Student: The target is an SH3b domain-containing protein from Streptomyces termitum, possibly just one domain of it: MAVKYYPVAPGYRLNVRSGPGTHYPVVRVLAEGATVPVHCQKPGEWVTGPYGTSCVWDSIGAGQYVSDSYVRTGSDGYVAPRCA

The starting binder is this nanobody: EVQLVESGGGQVETGGSLRLSCQASGSLSSIDAVAWFRQRPGKEREFVATIYTATGSTTYGSSVKGRFTISRDNAKSTVYLQMNSLKPEDTAVYYCYALSERGTSWGQGTQVTVSS

Modelled complex:
């Protein structure tokens, strides 16, 4: 079964980090209107965004993490498997 | 769903100390992270401290680092916030928050008032 894609909050460009926190380097920036594949999720730095406050980070590719607080998953918790 | 009950709030003088408790239903091993947030009068809820249960690792908000310590007692299913060198700016309702596989939970909050 394919990985599910979720939209980034409308009107936001979103930093993609090499790890689950804002202290990790930005590796790319997602344009407004992006959707992301959420491969797995893990706890990391607490971030407040348009969908609330969360420590959940989404792995969207190898070495690529975004804060779940900017991703419209429809849930405050996990919607994908926890990362290993 | 994890239930969280905070206690230990109260009134204390500037420079004083308090210890807050957050008791969770069930084992802390079923929880990924526990955090303390606070809401100061007229302000939005802000991050205070967190402990990640898998590693025991902790992080702190910049305004409390060096003064507050988060810790846990797995046998009591309880997370603590030791607050030292309290300032009037620390006056707030303090909330416990947990992330588990079953979702997220907030406590009802406990008031801390620091008098000058």
């Amino acid at each position: 079964m394919a990985v599910k894609y979720y939209p980034v909050a409308p009107g936001y460009r979103l930093n993609v980090r090499s790890g689950p926190g804002t202290h990790y380097p930005v590796v790319r920036v997602l344009a407004e209107g992006a959707t992301v594949p959420v491969h797995c999720q893990k706890p990391g730095e607490w971030v407040t965004g348009p969908y609330g406050t969360s420590c959940v980070w989404d792995s969207i590719g190898a070495g690529q993490y975004v804060s779940d607080s900017y991703v419209r998953t429809g849930s405050d918790g996990y919607v994908a498997p926890r990362c290993a | 769903e994890v239930q969280l009950v905070e206690s230990g709030g109260g009134q204390v003088e500037t420079g004083g100390s308090l210890r807050l408790s957050c008791q969770a239903s069930g084992s802390l091993s079923s929880i990924d992270a526990v955090a303390w947030f606070r809401q100061r009068p007229g302000k939005e809820r802000e991050f205070v401290a967190t402990i990640y249960t898998a590693t025991g690792s902790t992080t702190y908000g910049s305004s409390v680092k060096g003064r507050f310590t988060i810790s846990r007692d797995n046998a009591k299913s309880t997370v603590y916030l030791q607050m030292n060198s309290l300032k009037p700016e620390d006056t707030a309702v303090y909330y416990c928050y947990a992330l588990s596989e079953r979702g997220t939970s907030w406590g009802q909050g406990t008031q801390v008032t620091v008098s000058s």

With each chain numbered sequentially, where do they meet?

Tutor: The binder's Ala35, Phe37, Phe47, Thr50 and Tyr97 surround target Trp46. Its Tyr52 lies against target Pro43 and Gly44, Leu99 against target Cys55, Val56 and Tyr78, and Thr104 against target Asp76. Its Asp32 and Glu101 form salt bridges with target Arg82. All structures and binding effects here are computed, not measured.

Student: What does Ser100→Leu + Thr104→Val do in the binder's CDR3?

Tutor: Predicted binding is stronger, so this becomes the incumbent, the design that further changes build on. Position 100 still grazes target Tyr78, position 104 still meets target Asp76, and binder Leu99 loses target Cys55. These contacts don't explain the gain.

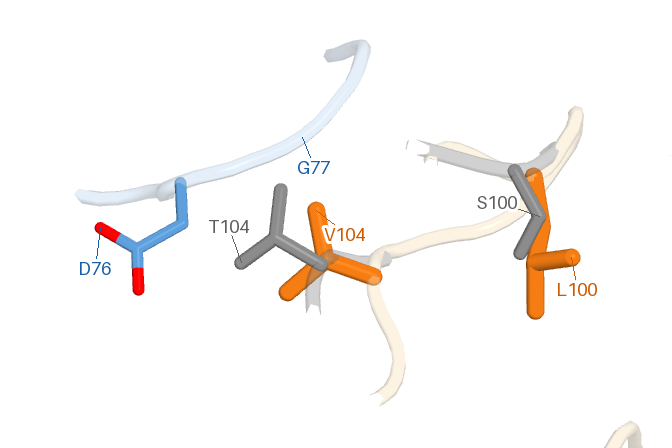
Ser100→Leu + Thr104→Val near target Asp76 and Gly77, with old side chains gray, new ones orange and target residues blue. Throughout, dashed lines are the polar contacts of just the one model drawn; some don't hold up in repeat predictions, and the text doesn't count them.

Student: What about Asp32→Pro + Tyr52→Asn?

Tutor: That is expected to reduce affinity sharply, and no reliable pose emerges. Asp32 hydrogen-bonds to target Tyr78 besides pairing with Arg82, while Tyr52 hydrogen-bonds to the backbone of target Gly44. Proline lacks the charge and asparagine the ring, so either could be responsible.

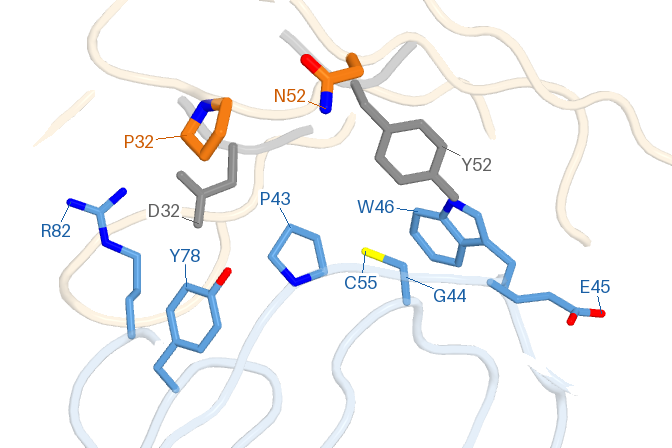
Asp32→Pro + Tyr52→Asn laid onto the earlier pose, near target Pro43, Gly44, Tyr78 and Arg82.

Student: And Asp32→Gly + Val104→Lys?

Tutor: Predicted binding is much weaker, with the binder's placement uncertain. Lysine could in principle pair with target Asp76, but glycine removes the carboxylate that engages target Tyr78 and Arg82, plausibly a serious loss.

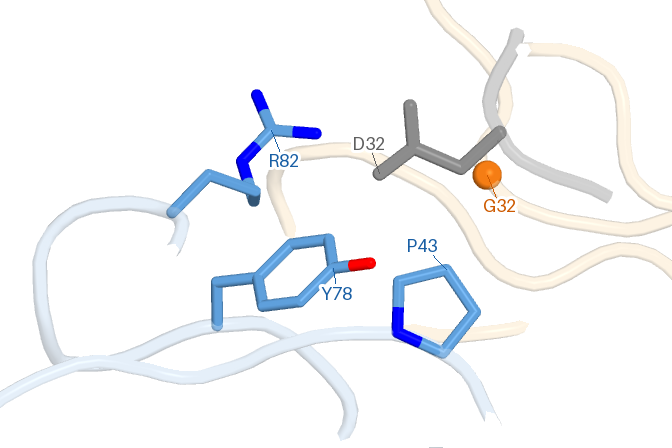
Asp32→Gly beside target Pro43, Tyr78 and Arg82.

Student: How does Tyr52→Ile + Leu100→Asp fare?

Tutor: It is computed to be highly unfavorable. Ile52 only brushes target Gly44 and Trp46, giving up tyrosine's packing and hydrogen bond. Asp100, like leucine, hardly reaches target Tyr78, though its charge may carry a separate cost.

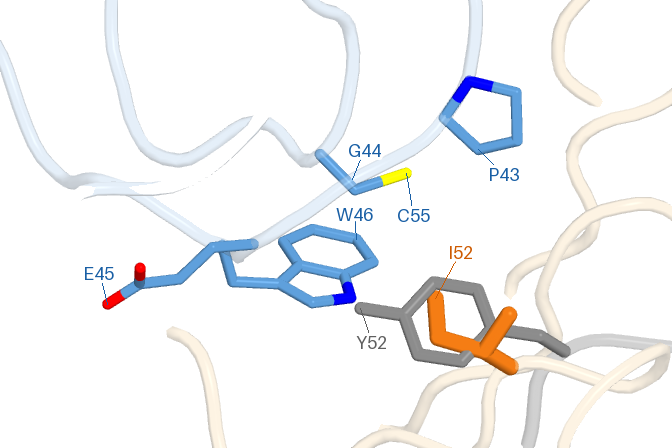
Tyr52→Ile beside target Pro43, Gly44 and Trp46.

Student: What happens with Thr50→Ile + Val104→Thr?

Tutor: The pair is expected to hurt badly and yields no dependable pose. Threonine at 104 already fits the starting design, so suspicion falls on Ile50, which is bulkier and lacks the hydroxyl that bonds to target Trp46.

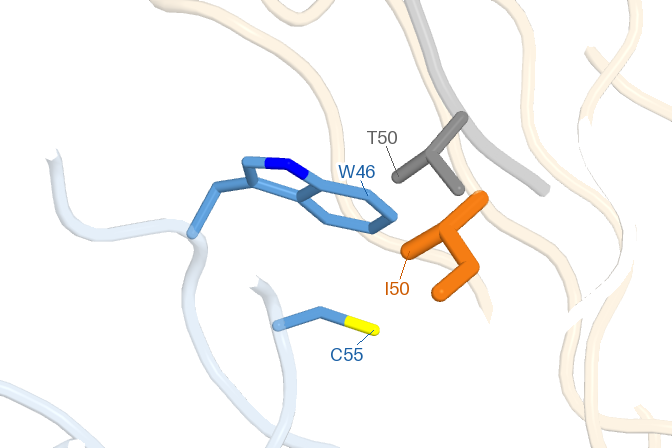
Thr50→Ile with target Trp46 and Cys55.

Student: And Tyr52→Ser + Leu100→Tyr?

Tutor: Predicted binding is improved, and both changes enter the incumbent. Ser52 has no lasting target contact, and Tyr100 only skims target Tyr78. Elsewhere, binder Tyr97 gains a hydrogen bond to the backbone of target Asp76, Leu99 reaches target Gly77, and Phe47 replaces Phe37 against target Thr53, while Thr50 loses its bond to target Trp46. The benefit may come from this resettling.

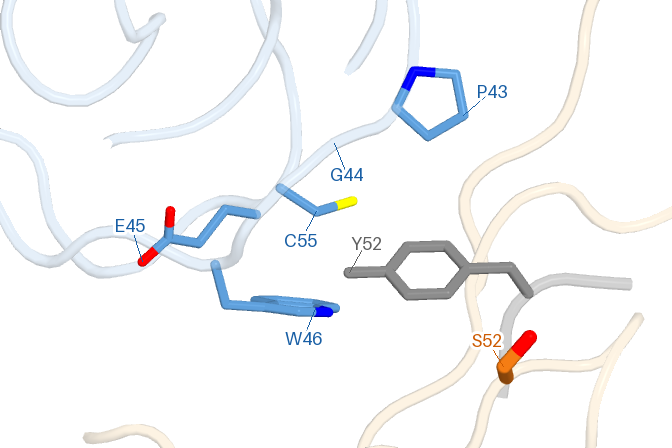
Tyr52→Ser near target Pro43, Gly44 and Trp46.

Student: From there, what does Thr50→Val + Val104→Glu do?

Tutor: Predicted binding is greatly reduced, leaving no trustworthy pose. Val104 rests against target Asp76 and Gly77, where glutamate would probably meet charge repulsion. Val50 also removes a hydroxyl beside target Trp46.

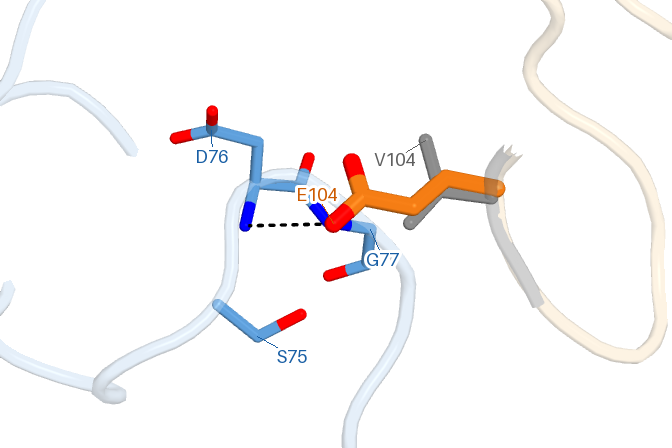
Val104→Glu beside target Ser75, Asp76 and Gly77.

Student: What about Ala33→Val + Thr53→Ser on the binder?

Tutor: Predicted binding is essentially unchanged, so the incumbent stays. Val33 packs against target Pro43 and Cys55, whereas alanine only grazes the surface, and binder position 53 has no steady contact either way. Binder Thr50 regains its bond to target Trp46, but the new contacts of binder Phe47, Tyr97 and Leu99 disappear, perhaps cancelling the gains.

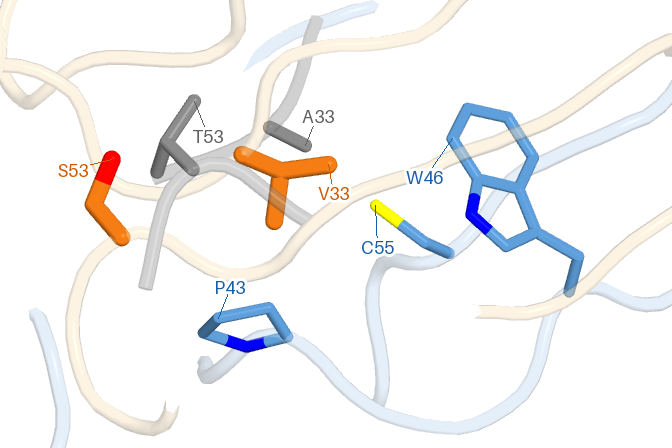
Ala33→Val + Thr53→Ser with target Pro43, Trp46 and Cys55.

Student: And Leu99→Tyr + Glu101→Tyr?

Tutor: This step is computed to be very unfavorable, and the binder cannot be placed reliably. Leu99 fits against target Val56, Gly77 and Tyr78, where a ring may be too large, and replacing Glu101 removes a salt bridge to target Arg82.

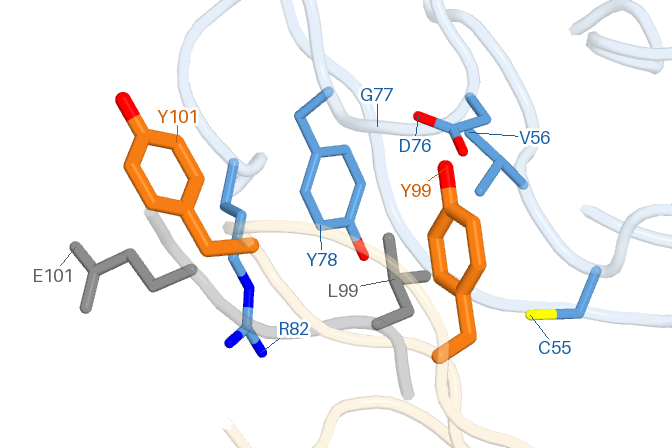
Leu99→Tyr + Glu101→Tyr near target Val56, Gly77, Tyr78 and Arg82.

Student: How does Asp32→Trp + Val104→Phe turn out?

Tutor: Predicted binding is far weaker, without a convincing pose. Tryptophan cannot reproduce aspartate's charge pairing with target Arg82, and phenylalanine may crowd target Asp76 and Gly77.

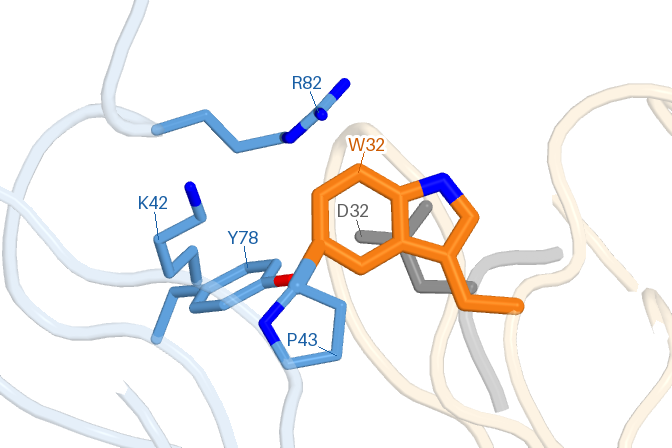
Asp32→Trp with target Lys42, Pro43, Tyr78 and Arg82.

Student: What of Asp32→Phe + Leu99→Trp + Glu101→Met?

Tutor: These are expected to reduce affinity severely, and the pose is unresolved. Both acidic partners of target Arg82 are gone, and a much larger side chain must fit where leucine meets target Val56 and Tyr78.

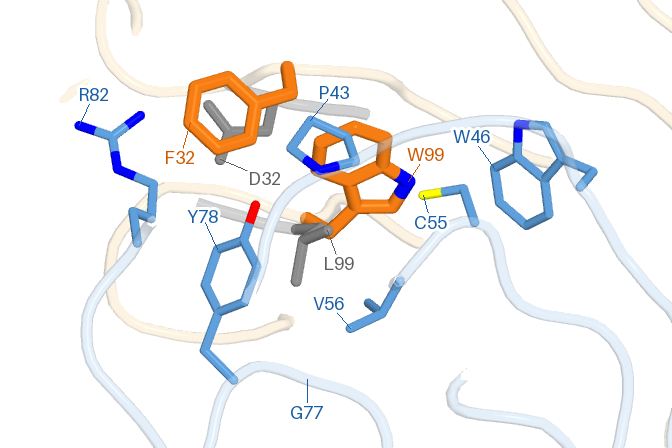
Asp32→Phe + Leu99→Trp laid onto the earlier pose, near target Val56, Tyr78 and Arg82.

Student: And Ala33→Val + Ser52→Tyr + Val104→Thr?

Tutor: Together they are expected to enhance affinity greatly, giving a new incumbent. Val33 packs against target Pro43 and Cys55, Tyr52 recovers its packing and backbone bond at target Pro43 and Gly44, and Thr104 stays against target Asp76. Binder Thr50 bonds to target Trp46 again and Phe37 returns to target Thr53, while the extra contacts of binder Phe47, Tyr97 and Leu99 go. Since the earlier step with Val33 is neutral, valine and tyrosine may work together around target Pro43, although Thr104 could also contribute.

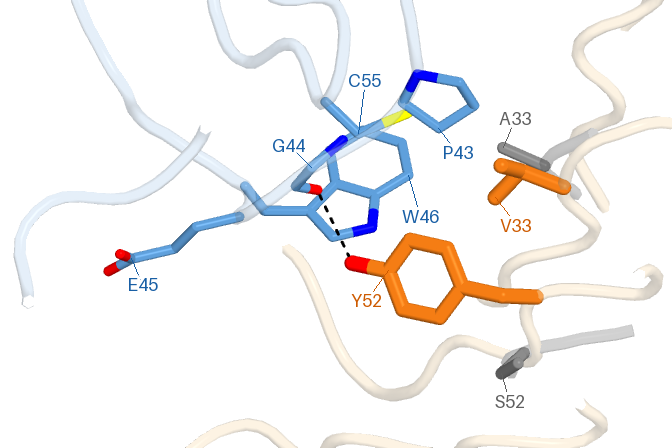
Ala33→Val + Ser52→Tyr near target Pro43, Gly44 and Cys55.

Student: What does Tyr97→Arg + Leu99→Arg do?

Tutor: Predicted binding is much reduced. The arginines keep the old packing partners and add hydrogen bonds to the backbone of target Thr53 and Asp76, and binder Glu101 and Thr104 gain bonds too. However, Asp32 loses its salt bridge to target Arg82, Glu101 its packing there, and Thr50 its packing against target Trp46. Extra hydrogen bonds apparently cannot repay those losses and the likely cost of burying charges.

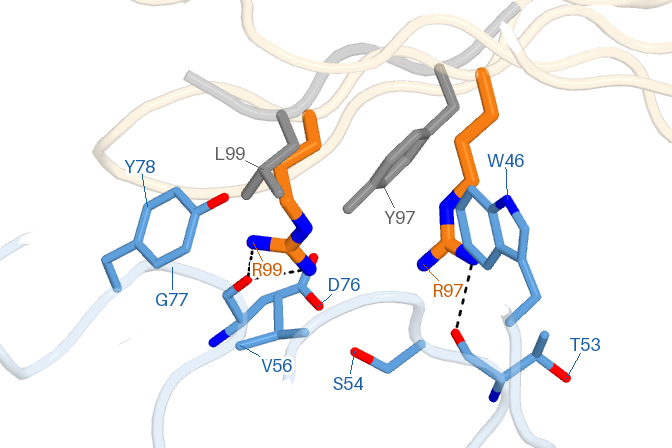
Tyr97→Arg + Leu99→Arg with target Trp46, Thr53, Val56, Asp76 and Tyr78.

Student: How about Thr50→Met + Leu99→Phe?

Tutor: It is expected to hurt a great deal, with no credible pose. Methionine gives up the hydroxyl that bonds to target Trp46, and phenylalanine may overfill leucine's place by target Val56 and Tyr78.

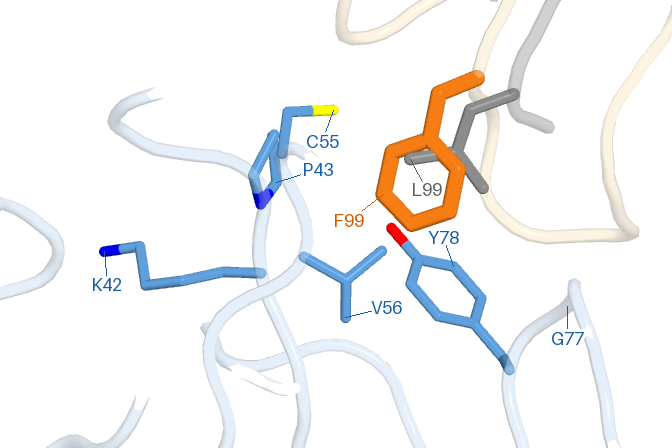
Leu99→Phe beside target Cys55, Val56 and Tyr78.

Student: And Thr50→Ser + Tyr100→Ser?

Tutor: Predicted binding is weaker. Ser50 keeps the bond and packing with target Trp46, Ser100 still grazes target Tyr78, and binder Asp32 and Thr104 even gain contacts. The contacts leave this decline unexplained.

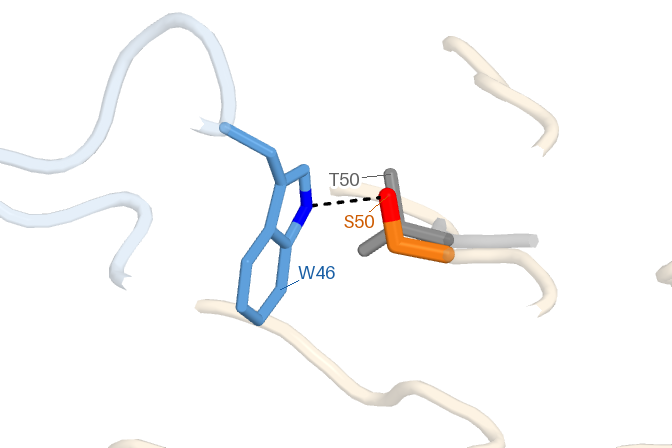
Thr50→Ser beside target Trp46.

Student: What comes of Tyr52→Ser + Ala54→Ser?

Tutor: It is computed to be strongly unfavorable. Binder position 54 has no stable contact before or after, while Ser52 abandons target Pro43 and Gly44. That loss is the likelier cause, but Ser52 also appears in an earlier favorable step, so tyrosine's value seems to depend on its neighbors.

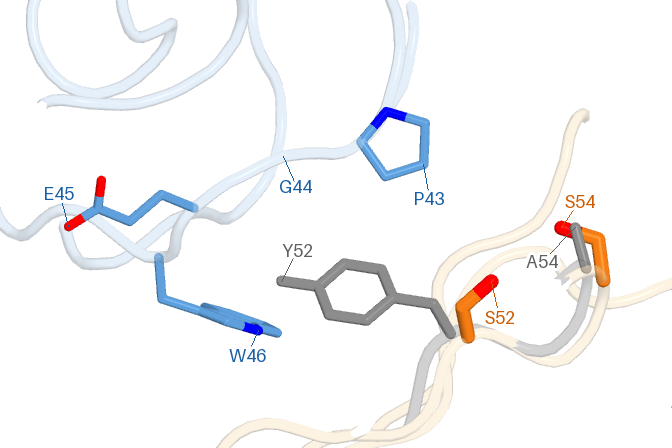
Tyr52→Ser + Ala54→Ser near target Pro43, Gly44 and Glu45.

Student: And Tyr52→Asn + Tyr97→Glu + Thr104→Gln?

Tutor: Predicted binding is far weaker, and no pose is well defined. The binder loses the rings covering target Pro43 and Trp46 and lengthens the side chain by target Asp76. Their effects cannot be separated.

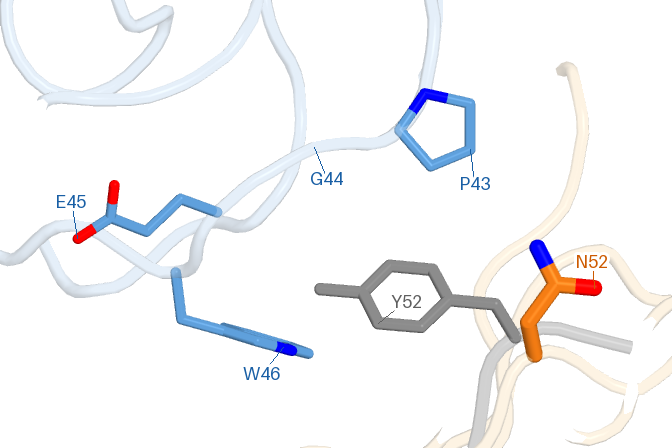
Tyr52→Asn laid onto the earlier pose, near target Pro43, Gly44 and Trp46.

Student: Which design is best overall?

Tutor: The incumbent from Ala33→Val + Ser52→Tyr + Val104→Thr: EVQLVESGGGQVETGGSLRLSCQASGSLSSIDVVAWFRQRPGKEREFVATIYTATGSTTYGSSVKGRFTISRDNAKSTVYLQMNSLKPEDTAVYYCYALYERGTSWGQGTQVTVSS

It differs from the start only by Ala33→Val + Ser100→Tyr, yet its predicted binding is much stronger and its interface is modelled with confidence.

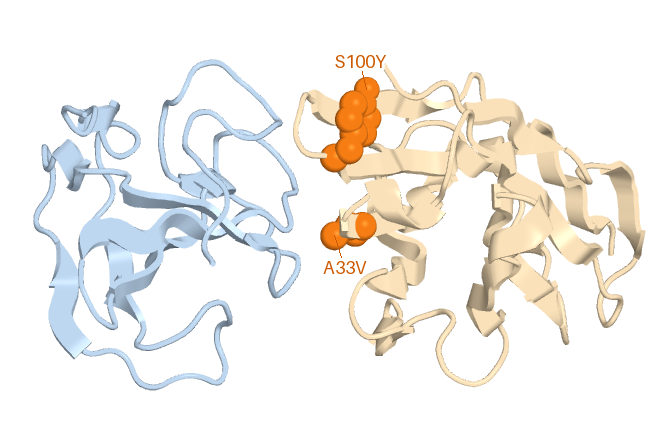
The whole final complex, target pale blue and binder pale orange, with Ala33→Val + Ser100→Tyr as orange spheres.

Student: So what does this target want from a binder?

Tutor: The predictions favor enclosing target Trp46 with the binder's aromatic Phe37, Phe47 and Tyr97, small Ala35 and hydroxyl-bearing Thr50. They favor acids at binder positions 32 and 101 facing target Arg82, and a medium-sized hydrophobic Leu99 against target Val56 and Tyr78. Around target Pro43, they prefer Val33 together with Tyr52. Threonine or valine suits binder position 104, and leucine or tyrosine at 100 accompanies gains despite little contact.

They disfavor designs that remove those acids, put rings or arginine at 99, make 50 nonpolar, or place a charge at 97 or a long side chain at 104. Because every step combines changes, these single-position preferences remain inferences.